Redesigning a minibinder against a RidA family protein

The target is a bacterial protein of the RidA family. Its binding site combines two helical stretches with neighboring loops, offering a small nonpolar patch bordered by polar and charged side chains.

Target sequence: MKKTGYNTENLGQLPWFNWGLDVSGAKDFFFVTGTCDYNHKGVIKNPNDPIGQTKQILAYMEEVFSQAGYTKQDIVAINWCVTKDVNPAQTRAILKVWEDYIDDLEVKPSGGTWKYIHALIDPGMMVELELILAR

Starting minibinder, 79 residues: SRAEEAVRLAREYLREYDLEVKDASADVSEHNDDIFAVVDVTLENGEKFPMLLVFRDGEVRIWMFNTLEEALDQIREYR

Co-folded model of the target and the binder:
Amino acid sequence: MKKTGYNTENLGQLPWFNWGLDVSGAKDFFFVTGTCDYNHKGVIKNPNDPIGQTKQILAYMEEVFSQAGYTKQDIVAINWCVTKDVNPAQTRAILKVWEDYIDDLEVKPSGGTWKYIHALIDPGMMVELELILAR
Amino acid sequence: SRAEEAVRLAREYLREYDLEVKDASADVSEHNDDIFAVVDVTLENGEKFPMLLVFRDGEVRIWMFNTLEEALDQIREYR
């Protein structure tokens, strides 16, 4: 599998994503269901802490995709949902968590879409992430 | 003091995420065995970052809000 990032000088450059990601020769794909900081007992471990929720979500997603032998190096795309209560400073902190998580990837994934939404499925959920992996 | 500790912890926490604090002050209260510190944070770029630090059982939990009133409302829910 080969990953090639594509960008254009007419768009800003940011260190944590490519504007387009070409994935050629992939044979296997893994789709991670939208994940919140919400465990099997219905507990949000990081209430009122969207930064902590993001860290917890990444940990859960890694538990899931590693069972099929995938690693974070295989991540090709992310999509974001945050509730309207997440303010711009908190957003920058959440992006820092992600930037640190993928810092060691040689080719950064597609950045997806950042969406501010009214609410997630249960009260107290502030962040929901999706990942696509390929190898 | 507890207020100074809360400001120091808030500053250290935010610095981890590249959020530099210009000014901060804490208002500390106690309810039962828990200590609550409402921290009024202003970042270097002028943005507000209201926080609540809850000291319980030797641990600290850090919560963030859009307004100080929301942080105060959260304390009332613990009563």
């Amino acid at each position: 599998m080969k990953k090639t990032g594509y960008n254009t000088e007419n768009l800003g450059q940011l260190p944590w994503f490519n504007w387009g990601l070409d994935v050629s020769g992939a044979k296997d794909f893994f789709f991670v269901t939208g994940t919140c900081d919400y465990n099997h007992k219905g507990v949000i471990k990081n209430p009122n802490d969207p930064i902590g929720q993001t860290k917890q979500i990444l940990a859960y997603m890694e538990e899931v995709f590693s069972q099929a032998g995938y690693t974070k190096q295989d991540i090709v795309a992310i999509n974001w949902c945050v509730t309207k209560d997440v303010n711009p400073a908190q957003t920058r902190a959440i992006l820092k968590v992600w930037e640190d998580y993928i810092d060691d990837l040689e080719v950064k994934p597609s950045g997806g879409t950042w969406k501010y939404i009214h609410a997630l499925i249960d009260p107290g959920m502030m962040v929901e992430l999706e990942l696509i992996l390929a190898r | 003091s507890r207020a100074e500790e809360a400001v120091r912890l808030a500053r250290e926490y935010l610095r981890e995420y590249d959020l530099e604090v210009k000014d901060a002050s804490a208002d500390v209260s106690e309810h039962n065995d828990d200590i609550f510190a409402v921290v009024d944070v202003t970042l270097e770029n002028g943005e507000k970052f209201p926080m609540l630090l809850v000291f319980r059982d030797g641990e600290v939990r850090i919560w963030m809000f859009n307004t100080l009133e929301e942080a105060l409302d959260q304390i009332r829910e613990y009563r």

On the target, I51, A93 and V97 form the nonpolar patch, with positively charged K55, R92 and K96 around it and a loop carrying P47, N48 and D49 alongside. The starting binder lays its first helix across the patch and its fourth strand against the loop.

Each variant makes one or more replacements in the binder and is compared with the running best, initially the starting design. All structures and binding effects here are computed predictions, not experimental findings.

1. As a result of L19G, predicted affinity decreases sharply. Binder L19 sits in the loop after the first helix and only grazes target A89, R92 and A93. With glycine there, the binder cannot be placed reliably on the target. Such light contacts hardly explain the loss, so leucine may also help hold the loop in shape, a job that flexible glycine does poorly.

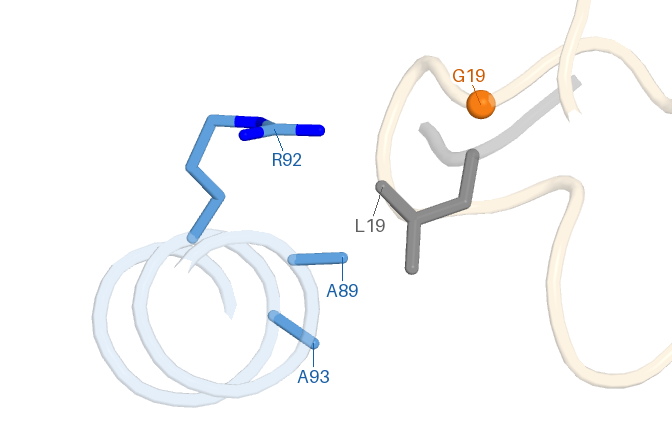
L19G overlaid on the earlier design's pose, with the old side chain in gray, the new residue in orange and target A89, R92 and A93 in blue. Dashes in these pictures mark polar contacts in a single prediction; the text counts only contacts that most of the models share.

2. The outcome of W63S is a predicted gain in binding. On the fourth strand, tryptophan lies against target P47 and N48 and hydrogen bonds to the P47 backbone, while serine keeps only the N48 contact. Lost contacts do not explain a gain, though a smaller side chain might let the strand settle more comfortably against the target loop. This variant becomes the running best.

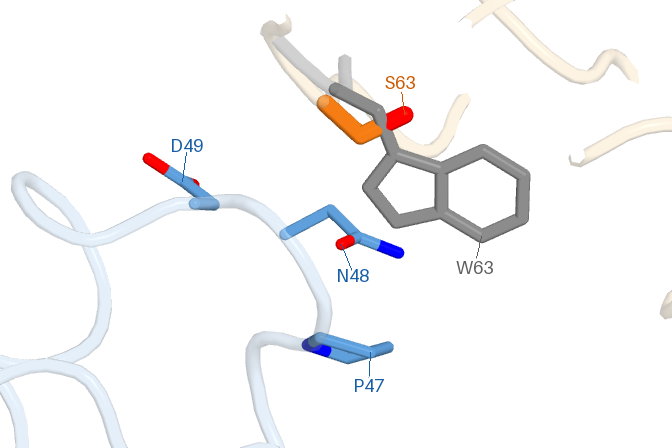
W63S beside target P47, N48 and D49.

3. Together, H31Y, M64F and R79I are expected to weaken the complex greatly. Binder positions 31, in the first strand, and 79, at the chain's end, make no lasting target contact before or after. On the fourth strand, M64 forms a backbone hydrogen bond with target N48 and nestles among D49, P50, I51 and Q90. Phenylalanine keeps that bond but loses P50 and Q90. The hydrogen bonds from binder Y13 to target D49 and binder Q74 to target N48 also go, although binder Y17 gains packing against target K55. A rigid ring may fit poorly here, but its effect is not isolated.

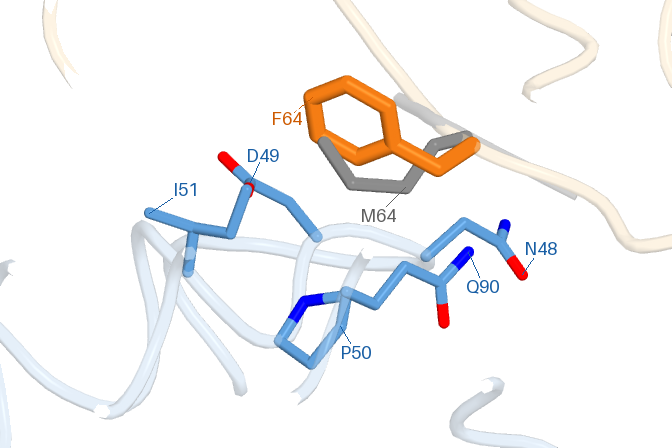
M64F among target N48, D49, P50, I51 and Q90.

4. After R61N, modelled binding to the target is reduced. Binder R61, also on the fourth strand, rests against target P47, whereas asparagine makes no persistent contact. Binder Q74 loses its hydrogen bond to target N48 as well. Arginine's long side chain probably supplies reach that asparagine lacks.

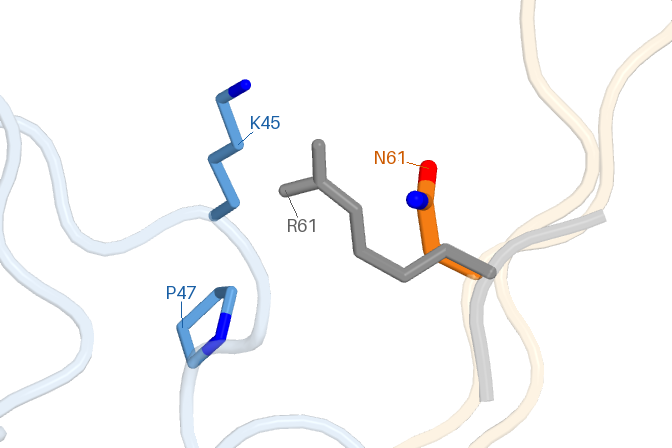
R61N near target K45 and P47.

5. Following Y17F, L43I and F49W, the complex is predicted to be much less stable. Binder Y17, on the first helix, covers target I51, A93, K96 and V97 and hydrogen bonds to K55. From the second strand, binder L43 brushes target A89 and R92, and from the third, binder F49 leans on target A89 and Q90. The variant has no dependable binding arrangement. The missing hydroxyl, the shifted branch or the larger ring could each be responsible.

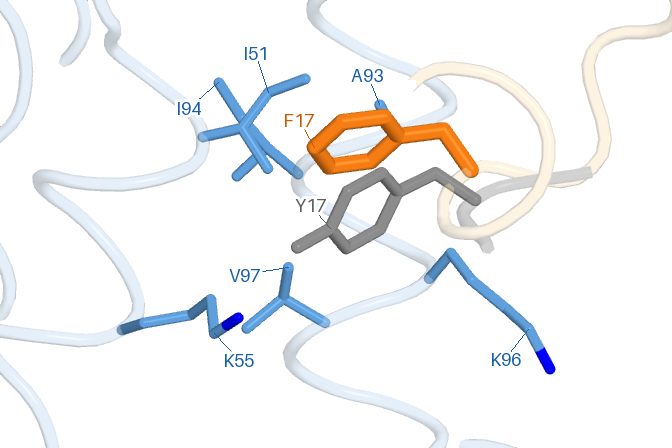
Y17F overlaid on the earlier pose, with target I51, K55, A93, K96 and V97.

6. As a result of Y17W, predicted affinity falls steeply. Tyrosine spans the nonpolar patch and hydrogen bonds to target K55, but with tryptophan the binder's position becomes uncertain. The broader double ring may be hard to fit between the target's helices, and it lacks tyrosine's hydroxyl.

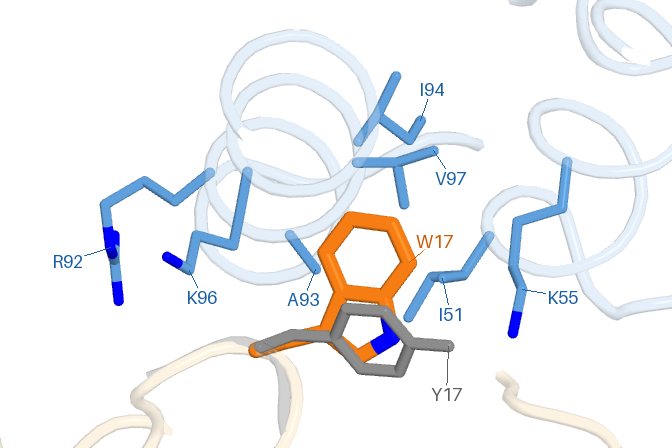
Y17W overlaid on the earlier pose, with target I51, K55, A93, K96 and V97.

7. The outcome of L19M is a predicted loss of binding. Methionine in this binder loop makes firmer contact with target A89 than leucine does, while the hydrogen bond from binder Q74 to target N48 disappears. Taken with the glycine result, this suggests that leucine's branched shape supports the loop in a way that closer contact cannot replace.

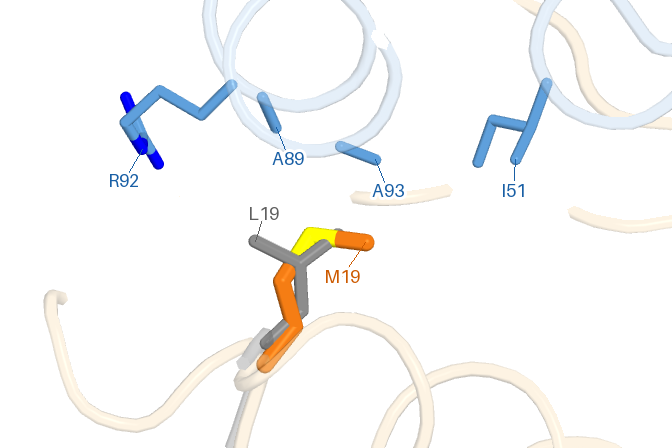
L19M near target I51, A89, R92 and A93.

8. R15E is expected to strengthen the complex. Neither side chain at this first-helix position holds a target contact. Elsewhere, binder L19 now settles against target A89 and A93, and binder Q74 loses its hydrogen bond to target N48, so that bond appears dispensable. Reversing the charge may suit a site rimmed with lysine and arginine, though no direct contact shows this. The running best now carries W63S and R15E.

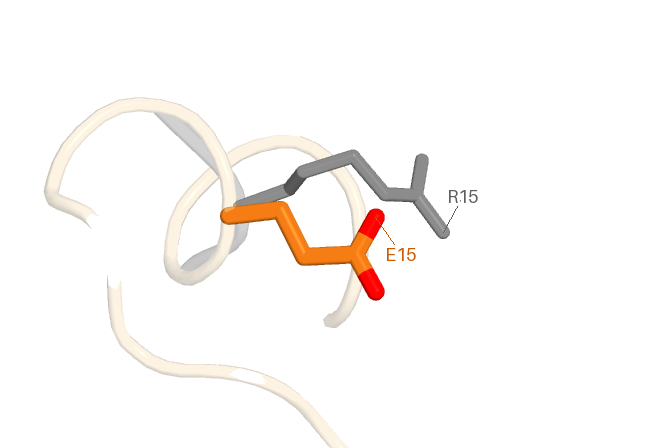
R15E, with no target residue close enough to be drawn.

9. After Q74T, computed binding is essentially unchanged. On the binder's second helix, glutamine and threonine both merely skim target N48, which fits a peripheral role. Binder S63 gains a hydrogen bond to the backbone of target P47 without evident benefit. The running best keeps Q74.

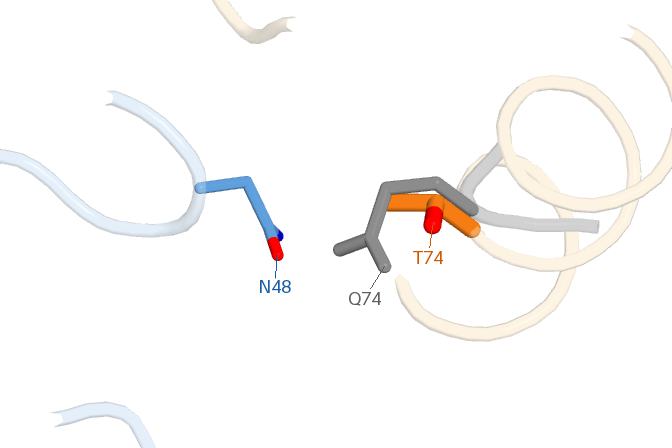
Q74T beside target N48.

10. Following D18Y, the modelled complex is less stable. Binder D18, just past the first helix, touches target K96 and forms a salt bridge with it. Tyrosine preserves the touch but has no negative charge, so the lost charge pairing is the likely cost.

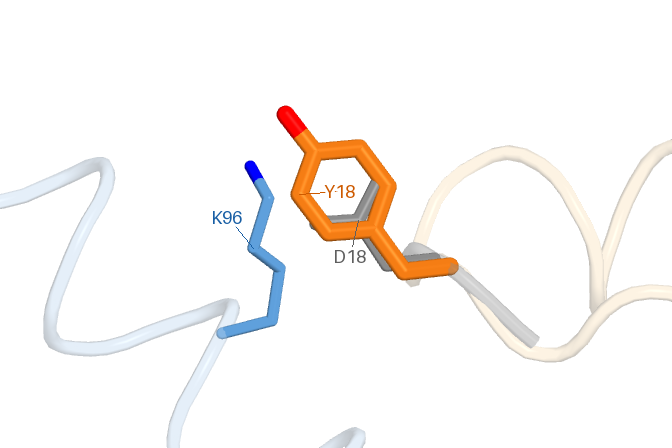
D18Y beside target K96.

11. As a result of N32G, R56Q and M64L, predicted affinity drops markedly. Binder positions 32, in a loop, and 56, in the third strand, have no sustained target contact in either form. Leucine at 64 retains the backbone bond to target N48 and contact with I51 and Q90, but gives up D49 and P50. Binder L19 loses its packing against target A89 and A93, while binder E16 gains a salt bridge to target K55. Leucine may fill methionine's space poorly, although the other replacements could also affect the fold.

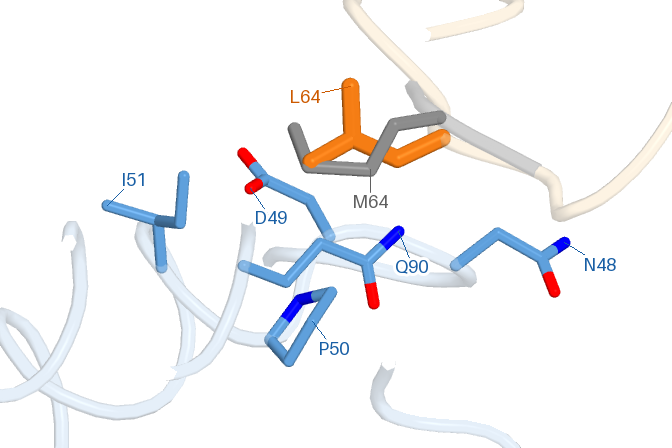
M64L among target N48, D49, P50, I51 and Q90.

12. The outcome of Y17W, now made alongside the retained R15E, is a large predicted loss of binding. Tyrosine's coverage of the patch and its hydrogen bond to target K55 again give way to an unresolved complex. The nearby charge reversal apparently does nothing to accommodate tryptophan.

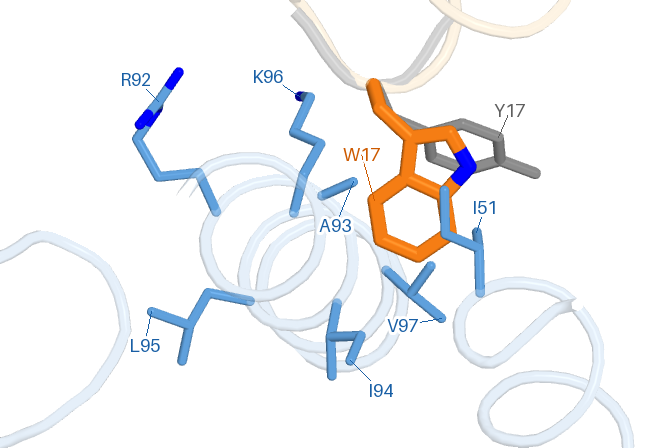
Y17W overlaid on the earlier pose, with target I51, R92, A93, K96 and V97.

13. Together, E16D, Y17V and R79I are expected to strengthen the complex. In the running best, binder E16 only brushes target K96, whereas the shorter aspartate forms a salt bridge with target K55. Valine at 17 keeps contact with target I51, A93 and K96 but releases K55 and V97. Binder position 79 still has no lasting contact. One reading is that aspartate takes over the lysine while valine covers the patch, though no single replacement can be credited. All three join the running best.

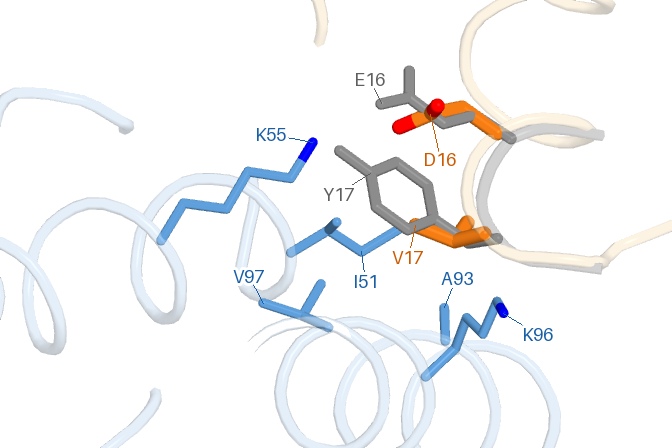
Y17V and E16D with target I51, K55, A93, K96 and V97.

14. After M64I, predicted binding is greatly reduced. The backbone bond to target N48 and contact with Q90 survive, but packing against target D49, P50 and I51 is gone. Binder F49 also comes away from target A89 and Q90. New hydrogen bonds from binder S63 and Q74 to the target loop do not compensate. With position 64 changed alone, this is the clearest sign that methionine's long, flexible chain suits the space.

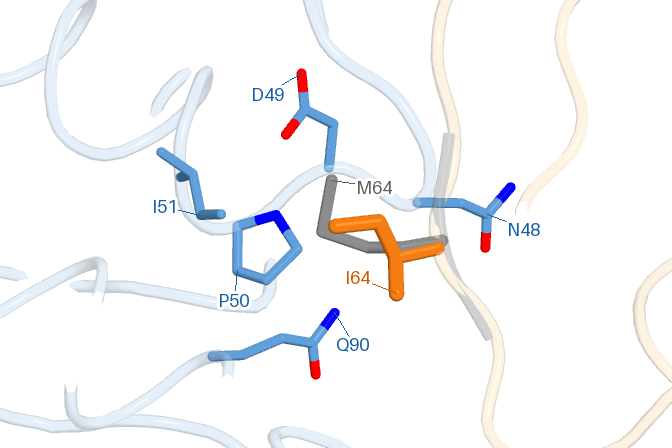
M64I among target N48, D49, P50, I51 and Q90.

15. Following V17M, the complex is predicted to be far less stable. Methionine still meets target I51 and A93, but trades K96 for K55. Binder D16 loses its salt bridge to that lysine, and binder Y13 loses its packing against target D49 and I51. Size alone is an unlikely cause, since tyrosine fits in earlier designs. Methionine may instead disturb how its neighbors on the helix meet the target.

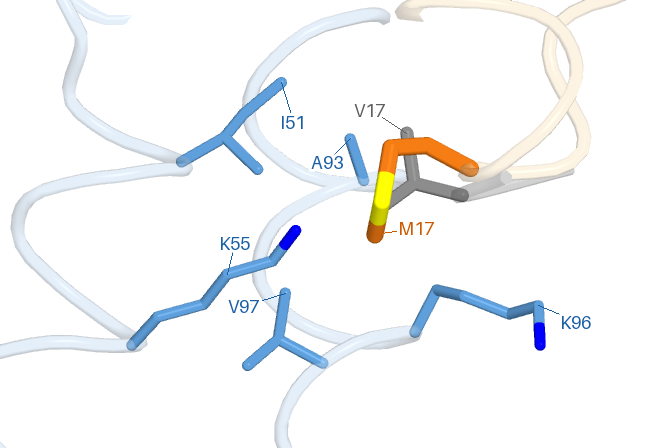
V17M with target I51, K55, A93, K96 and V97.

16. As a result of Y13H, computed affinity decreases. On the first helix, histidine preserves tyrosine's hydrogen bond to target D49 and its contact with I51, but no longer lies against D49. Binder S63 gains a hydrogen bond to the target P47 backbone. Tyrosine's larger ring seems to contribute something beyond its hydrogen bond.

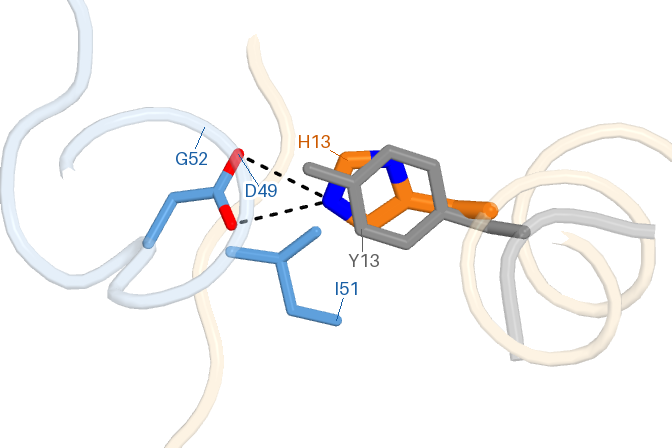
Y13H near target D49, I51 and G52.

17. The outcome of E47K is a severe loss of predicted binding. Binder E47, on the third strand, forms a salt bridge with target R92, and the lysine variant has no reliable placement. Putting a positive charge opposite arginine plausibly turns attraction into repulsion.

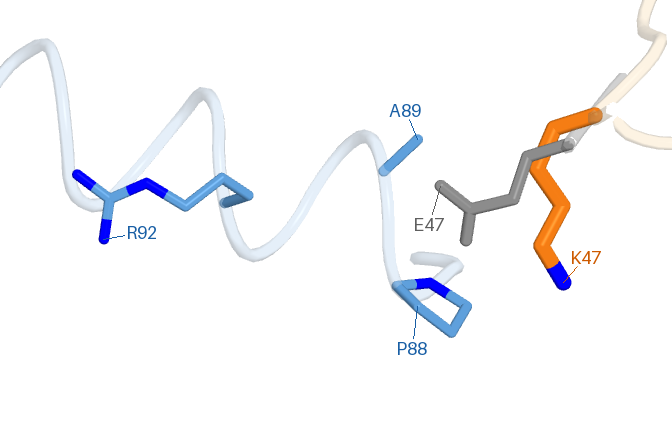
E47K near target P88, A89 and R92.

18. Together, Y13H, E47F and F65Y are expected to weaken the complex substantially. Beforehand, binder Y13 engages target D49 and I51, binder E47 pairs with target R92, and binder F65, in the loop after the fourth strand, rests on target N48. Afterward, the arrangement is too uncertain to assign contacts. Y13H is unfavorable alone, and removing the charge at 47 probably adds to the damage, while the effect of F65Y is unknown.

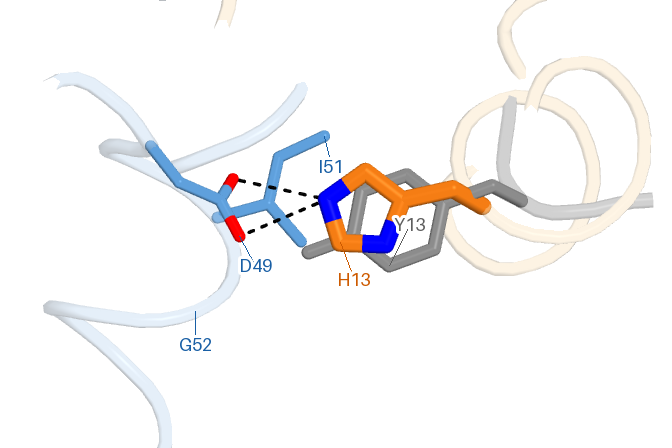
Y13H with target D49, I51 and G52.

The overall best is variant 13, which carries R15E, E16D, Y17V, W63S and R79I. It is predicted to bind far better than the starting design, and its interface is modelled with confidence.

Final sequence: SRAEEAVRLAREYLEDVDLEVKDASADVSEHNDDIFAVVDVTLENGEKFPMLLVFRDGEVRISMFNTLEEALDQIREYI

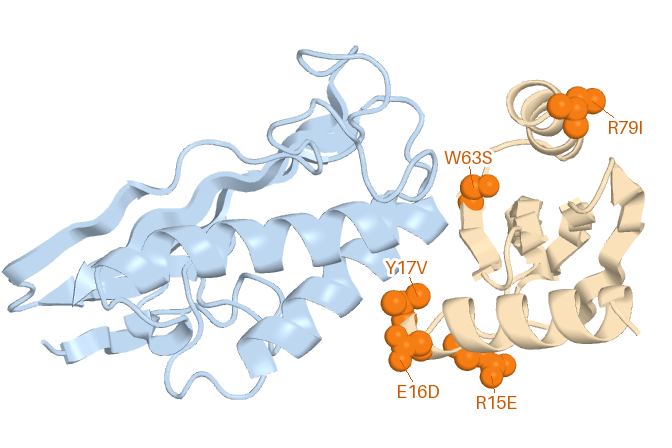
The final complex, with the target in pale blue, the binder in pale orange and side chains that differ from the start as orange spheres.

Against this target, the predictions favor closely fitted nonpolar side chains at the center of the interface. Binder M64 lies among target D49, P50, I51 and Q90 while its backbone bonds to N48. Binder Y13 offers a ring and a hydrogen bond at target D49 and I51, and a compact valine at 17, accompanied by D16, covers target I51 and A93. Binder L19 and F49 meet the surface around target A89. Along the target loop, a small serine is preferred at binder position 63 and a long arginine at 61.

Around that center, the predictions favor acidic side chains: binder D16, D18 and E47 pair with target K55, K96 and R92, respectively, and glutamate at 15 helps without direct contact. The replacements to avoid are tryptophan or methionine at 17, glycine or methionine at 19, histidine at 13, isoleucine at 64 (and probably leucine or phenylalanine), and those that remove or reverse the charge at 18 or 47.